Q: What chemical problem does this site on 3-dehydroquinate dehydratase pose for an antibody?

A: It mixes arginines, glutamates and small polar groups with aromatic and aliphatic patches. A binder has to cover the greasy parts while replacing the water it strips from the polar ones. All structures here are computed, and each change in binding reflects how a structure predictor rates that variant's interface, with nothing measured.

Q: These are the sequences, numbered sequentially along each chain rather than by an antibody scheme.

Target: MKILVLNGPNLGRLGTREPEIYGHTTHADLVALCEQTGKDLGVDVEVRQTNHEGEMIGWLHEAADDRIPVVLNAAAWTHYSVAVADACGMLTAPLVEVHISNVHKREDFRQHSYISAVASGVIVGLGVQGYPLAIRWLAER

Starting Fv: VH: QVQLQQSGAELVKPGASVKISCKASGYSFTYDEMNWVKQRPGKGLEWIGQIIIFNGNTNYNGKFKGKATLTADKSSSTAYMQFSSLTSEDSAVYFCARAEIDDGSALDYWGQGTTLTVSS VL: DIQMTQTTSSLSASLGDRVSISCRASQDVDKFFNWYQQKPDGTVKLLIHYASHLVSGVPSRFSGSGFGTDYSLTITNLEQEDIATYFCQQRFDLPFTFGAGTKLEIK

The predicted pose of the binder on its target:
Amino acid sequence: MKILVLNGPNLGRLGTREPEIYGHTTHADLVALCEQTGKDLGVDVEVRQTNHEGEMIGWLHEAADDRIPVVLNAAAWTHYSVAVADACGMLTAPLVEVHISNVHKREDFRQHSYISAVASGVIVGLGVQGYPLAIRWLAER
Amino acid sequence: QVQLQQSGAELVKPGASVKISCKASGYSFTYDEMNWVKQRPGKGLEWIGQIIIFNGNTNYNGKFKGKATLTADKSSSTAYMQFSSLTSEDSAVYFCARAEIDDGSALDYWGQGTTLTVSS
Amino acid sequence: DIQMTQTTSSLSASLGDRVSISCRASQDVDKFFNWYQQKPDGTVKLLIHYASHLVSGVPSRFSGSGFGTDYSLTITNLEQEDIATYFCQQRFDLPFTFGAGTKLEIK
């Protein structure tokens, strides 16, 4: 079983660790967390990130064609992109929408998600732990 | 009611160090990206860098790497920028401004600015 | 680094006028592009995010447009309070960069 984790704009920029700081999550640490979660569950997890809308849409089309379940953090496109949402609507396996922050405690425009209308479930506000939780749900369904 | 309150103006000598604070209130600080921006008098804006609060990690503009150090204290909801080895070129107004970790598209709230004067 | 070019450094207009301020990025920034207003007292506010999305509380006489490399800010029915310097910024890629600014004055 394969699961595809897709991260939208700026999520590849979770920063550079300052000297000798342990336990802080970079994007590489997020990738490792997702891959280890897959390992523990006996599923193949692949993580991708892009700042380009067209590339994200292409990856969603790939997942639709190959019947791959998706964990998506669409980042800014959550609130702006009908095109990403339409691509999500083509998926033939479940989609779990994740956000690191609780978007419902932010500005009104951040509370609207084009992705939620086509997602199987939504996890918000649990930090990076939203990703392992989404992967587990997909693996154990 | 998001508010970013910066520390007061600083007058320092060349070679000194200074630490400017930015206290966030009216919201949960944890999932912010706190950015710092330099403006010399009559000049444009320069992005210095950001600290990502939940993980403590930083991204710096290469021009400021080694010059500025960004830190934060979650318990006091305060971000800090420390400069070392100050010169007259560091005389400027410095702003803190926040973005959001999941949607970092814009700097949606700005502090009032802190004037730094480096004079011999 | 992505260079942001505002070729007009200052602009003089009359009350009630329509003005447009242009900004060009050195590469496609996929609408990760913002406009900021700095008032004469030094305070800075976000006006427009994601190229064309007006921030809540900003007057509807402000609008943003563009895609790719070319973006503009338009102000209609110019008012005295619109005296400010306007900065563009990209947030597509590090380091995040600003234009040099366009100072708007009322003649």

The starting design is the current lead. What does VH N57R/D102I do?

A: VH Asn57, in CDR-H2, hydrogen-bonds to the backbone of target Leu14 and Thr25. VH Asp102, in CDR-H3, bonds to target Asn73, Ser101 and the Ile100 backbone, and rests against His99. The mutant scores far below the lead. No reliable complex emerges, so new contacts are unknown. Isoleucine cannot make the aspartate's side-chain bonds, a plausible cause, though the arginine may contribute.

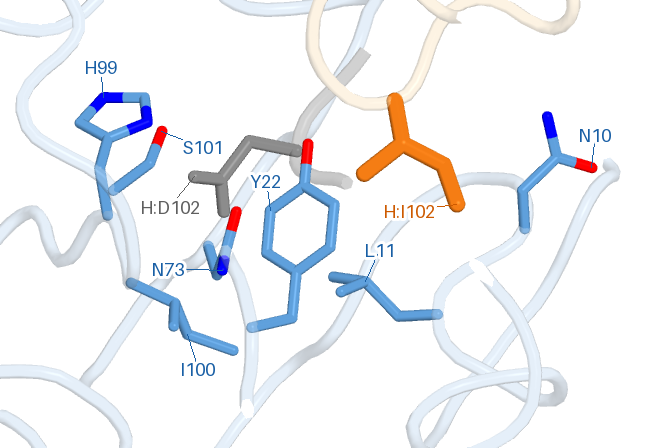
VH D102I near target Asn73, His99, Ile100 and Ser101, with the old side chain gray, the new one orange and target residues blue. Each close-up shows one of several predicted models, with close polar atoms joined by dashes; only those that persist from model to model count as bonds in the text.

Q: And VH N55L/D102L?

A: VH Asn55, also in CDR-H2, bonds to the backbone of target Leu14 and Thr25 and lies against His24, while VH Asp102 holds the polar network just described. Predicted affinity falls steeply, and the placement is again too uncertain to read. Both mutants put a hydrocarbon at VH 102, which suggests that this pocket needs a polar partner.

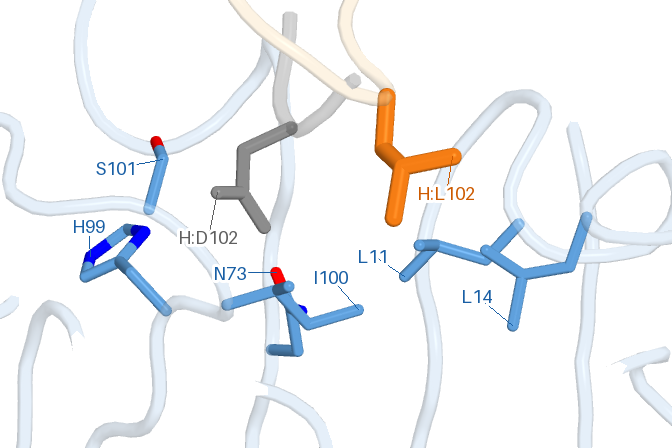
VH D102L beside target Asn73, His99, Ile100 and Ser101.

Q: How does VL F32I/L94E fare?

A: VL Phe32, in CDR-L1, covers target Pro9, Ala76 and Trp77, and VL Leu94, in CDR-L3, leans on Arg13. This mutant outperforms the lead in silico and replaces it. VL Ile32 meets Pro9 and Asn51, VL Tyr50 now reaches Trp77, and VL Glu94 stays against Arg13. An acid may suit that arginine, although no salt bridge appears, and the smaller isoleucine may make room for the tyrosine. The credit cannot be divided.

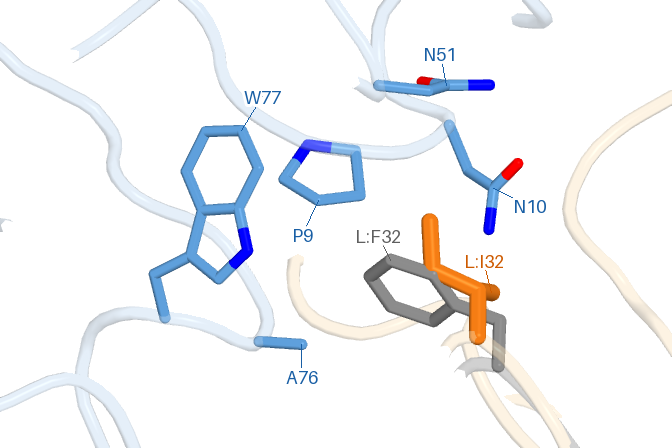
VL F32I among target Pro9, Asn51, Ala76 and Trp77.

Q: What about VH N57V with VL I32L?

A: In the current lead, VH Asn57 bonds to the backbone of target Leu14, His24 and Thr25, and VL Ile32 touches Pro9 and Asn51. The mutant scores about level, so neither substitution is kept. The valine sits against Leu14 and Gly15, and the leucine keeps the isoleucine's partners. The asparagine's bonds seem dispensable, or are offset by nonpolar contact.

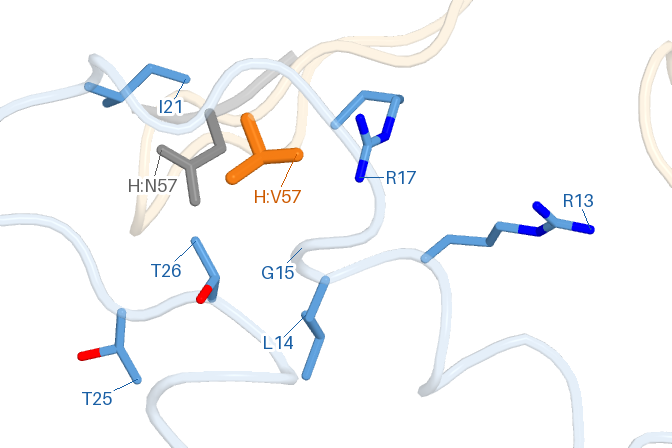
VH N57V near target Leu14, Gly15 and Thr25.

Q: What happens with VH D103L and VL H49V?

A: VH Asp103, in CDR-H3, forms a salt bridge with target Arg110 and contacts Ala76. VL His49, a framework residue, bonds to Tyr80 and touches Phe109. Predicted affinity is essentially unchanged, and the lead stays. The leucine only grazes its surroundings, while the valine still meets Tyr80. Losing the bridge is apparently tolerable, perhaps because VH Asp108 also pairs with Arg110.

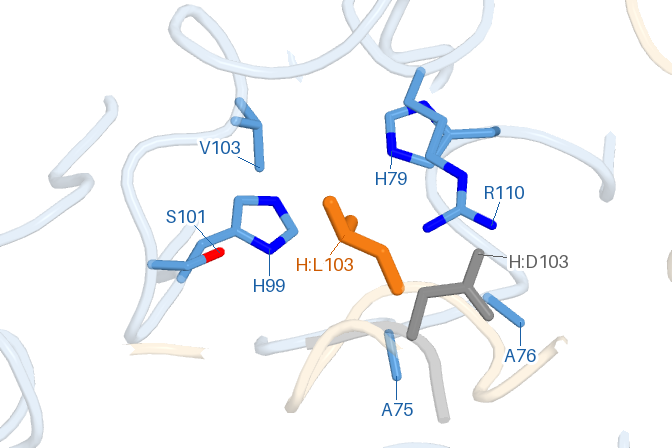
VH D103L near target Ala75, Ala76, His79 and Arg110.

Q: And VH D103Y with VL Y50N?

A: VH Asp103 has its bridge to target Arg110, and VL Tyr50, in CDR-L2, bonds to Trp77 and lies against both Trp77 and Tyr80. The pair underperforms in silico. VH Tyr103 bonds to Arg110 and the Ala76 backbone and contacts His79. VL Asn50 bonds to Tyr80 but leaves Trp77, and VL His49 loses its hold on Tyr80. Poorer coverage of this aromatic patch is a likely cost, though bulk at VH 103 may also matter.

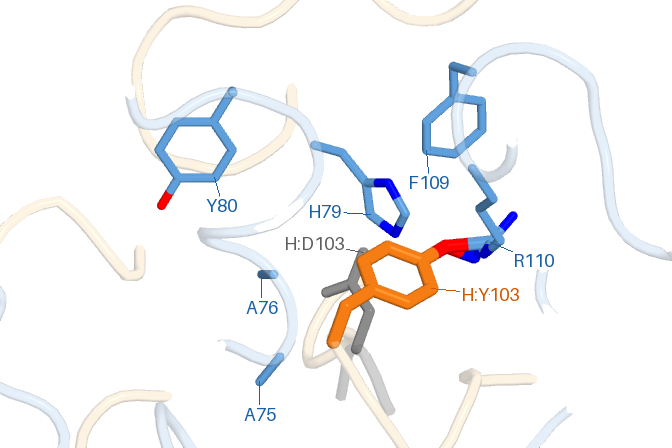
VH D103Y beside target Ala76, His79, Tyr80 and Arg110.

Q: What comes of VL I32L/P95L?

A: VL Ile32 touches target Pro9 and Asn51, whereas VL Pro95, in CDR-L3, has no lasting contact. Predicted affinity rises, and this becomes the current lead. Neither position gains a partner, but VL Arg91 now meets Asn10, the VH Tyr31 backbone bonds to Arg106, and VH Tyr109 bonds to Glu107. Removing the proline may let the loop settle differently. That is tentative, since neither leucine is tested alone.

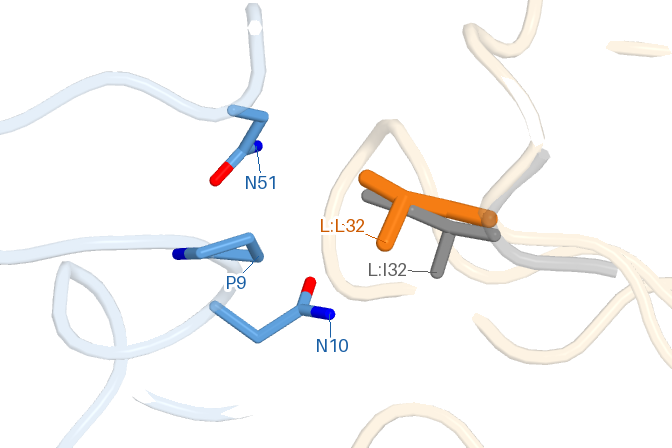
VL I32L with target Pro9, Asn10 and Asn51.

Q: How about VH S105L/D108I?

A: Both lie in CDR-H3. VH Ser105 brushes target Asn10 and Ala76, and VH Asp108 bridges to Arg110 while sitting near the like-charged Glu107. The mutant falls far below the lead in score, with no trustworthy binding geometry. Leucine may crowd the serine's space, or losing the aspartate may cost both the bridge and the loop's shape.

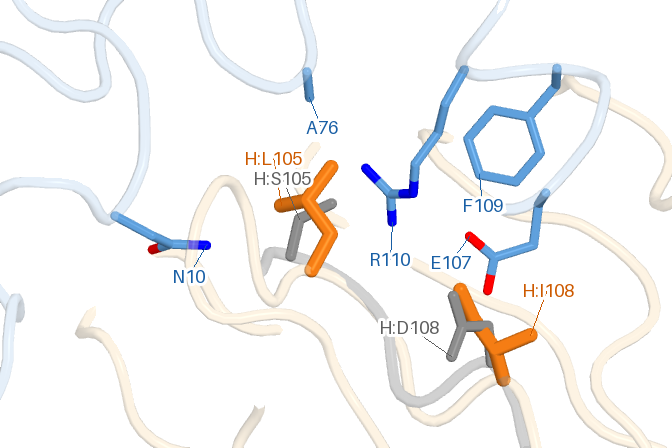
VH S105L/D108I near target Asn10, Ala76, Glu107 and Arg110.

Q: What does VH Q50K/E100W do?

A: VH Gln50, in CDR-H2, just reaches target Arg13. VH Glu100, in CDR-H3, bridges to Arg106, contacts Arg110 and bonds to Ser101. In silico, the mutant underperforms by a wide margin. The lysine bonds to the Arg13 backbone, the tryptophan retains only contact with Arg106, and VH Asp102 loses its bond to Asn73. Removing an acid and adding a base probably suits this arginine-rich surface poorly, and the large ring may disturb the loop.

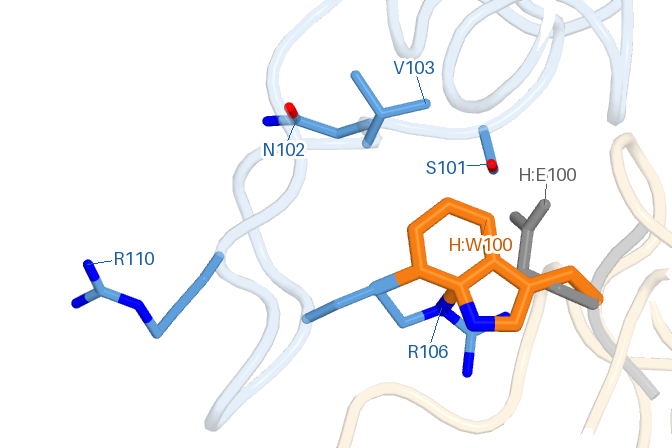
VH E100W beside target Ser101, Arg106 and Arg110.

Q: And VH D103I with VL K31Y?

A: VH Asp103 contacts target Ala76 and pairs with Arg110, while VL Lys31, in CDR-L1, skims Glu53. Predicted affinity drops sharply. The isoleucine nestles against Ala75, His79, Val103 and Arg110, the tyrosine finds no steady partner, and VH Tyr31 loses its backbone bond to Arg106. Since the mutant with leucine at VH 103 holds level, the lost bridge is an insufficient explanation. Isoleucine's branching or the missing lysine could matter, but the contacts do not settle it.

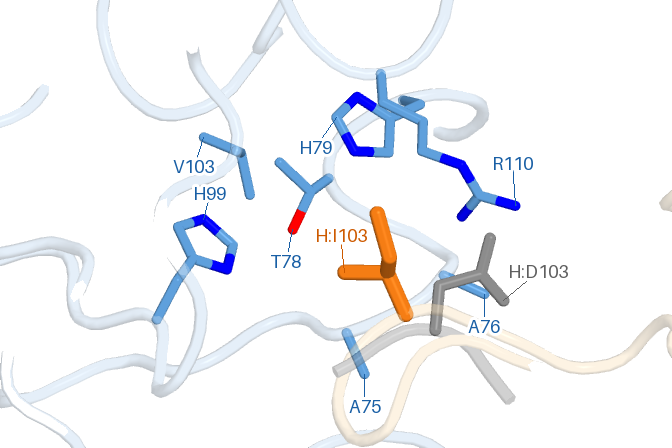
VH D103I among target Ala75, His79, Val103 and Arg110.

Q: What about VH D102E/Y109P?

A: VH Asp102 bonds to target Asn73, Ile100 and Ser101, and VH Tyr109, at the end of CDR-H3, bonds to Glu107. This one scores below the lead. The glutamate preserves the network and adds a backbone bond to Ala76, but the proline makes no stable contact. VH Asp108 loses its bridge to Arg110, and VH Ile101 slips off Ile100. Either the proline or the longer acid may shift the loop.

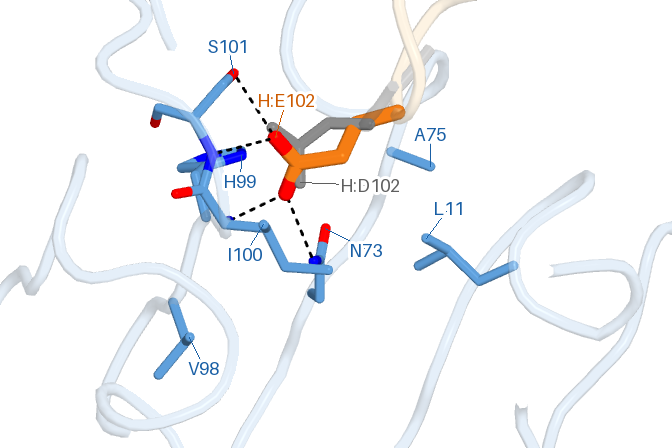
VH D102E near target Asn73, His99, Ile100 and Ser101.

Q: How does VH F54Q with VL Y50D compare?

A: VH Phe54, in CDR-H2, rests on target Val128, and VL Tyr50 spans Trp77 and Tyr80. Predicted affinity falls a long way. The glutamine only brushes Val128 and its neighbors, and the aspartate keeps Tyr80 but gives up Trp77. Both substitutions put polar groups where rings cover nonpolar surface, which probably explains the loss.

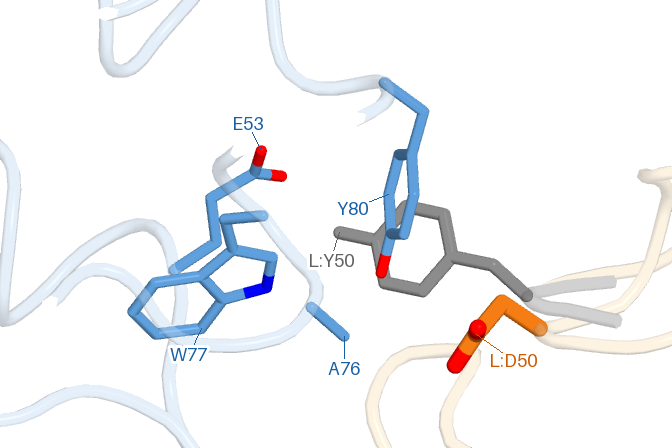
VL Y50D beside target Glu53, Trp77 and Tyr80.

Q: And VH S28Y/D102S?

A: VH Ser28, in CDR-H1, bonds through its backbone to target Arg106, and VH Asp102 fills the pocket at Asn73, His99, Ile100 and Ser101. The mutant underperforms in silico. The tyrosine keeps the backbone bond, but VH Ser102 holds only Ser101. A short hydroxyl seems able to do just part of the carboxylate's job.

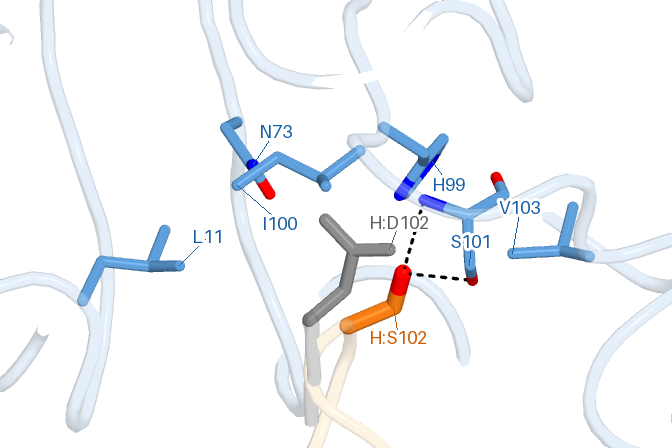
VH D102S with target Asn73, His99, Ile100 and Ser101.

Q: What happens with VH S28T/E100D?

A: VH Ser28 has its backbone bond to target Arg106, and VH Glu100 bridges to Arg106, bonds to Ser101 and touches Arg110. The mutant scores above the lead and takes its place. VH Asp100 gives up Ser101 but bridges to both Arg106 and Arg110, and its backbone bonds to Arg13. The threonine merely grazes Lys105. The shorter acid plausibly fits better between the arginines, though its effect is not isolated.

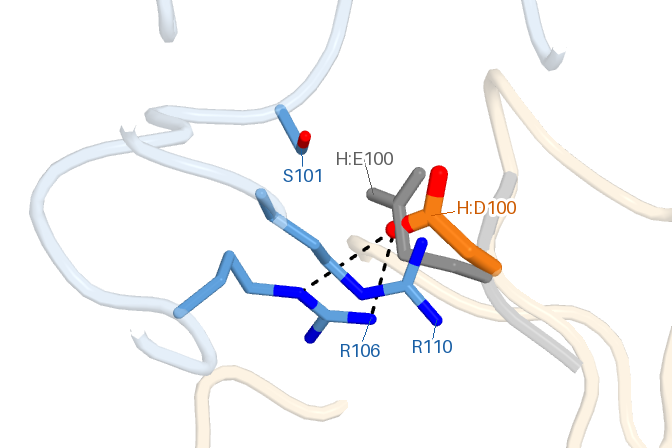
VH E100D near target Ser101, Arg106 and Arg110.

Q: Which design comes out best overall?

A: That one, which relative to the start carries VH S28T/E100D and VL F32L/L94E/P95L. It scores far above the starting design, with a confidently predicted interface.

Final Fv: VH: QVQLQQSGAELVKPGASVKISCKASGYTFTYDEMNWVKQRPGKGLEWIGQIIIFNGNTNYNGKFKGKATLTADKSSSTAYMQFSSLTSEDSAVYFCARADIDDGSALDYWGQGTTLTVSS VL: DIQMTQTTSSLSASLGDRVSISCRASQDVDKLFNWYQQKPDGTVKLLIHYASHLVSGVPSRFSGSGFGTDYSLTITNLEQEDIATYFCQQRFDELFTFGAGTKLEIK

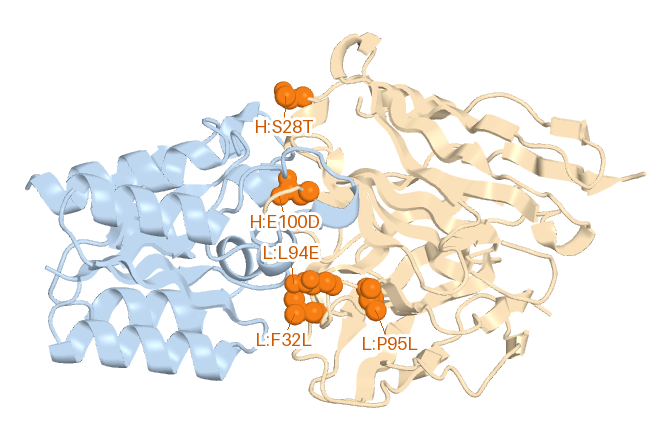
The final complex, with the target pale blue, the binder pale orange and side chains that differ from the start as orange spheres.

Q: So what does this target want from a binder?

A: The predictions favor short acids in CDR-H3: VH Asp102 in the polar pocket at target Asn73 and Ser101, and VH Asp100 between Arg106 and Arg110, supported by VH Asp32 and Asp108. They also favor rings at VL 50 over Trp77 and Tyr80 and at VH 54 over Val128, an aliphatic residue at VL 32 against Pro9, and glutamate at VL 94 beside Arg13. VH 57 and VL 49 look more forgiving, and VH 103 gives mixed results.

They disfavor hydrocarbons at VH 102, bulky replacements for the acid at VH 100, proline at VH 109, and small polar residues in place of those rings. Because the substitutions come in pairs, each preference is an inference, best supported where it recurs, as at VH 102 and VL 50.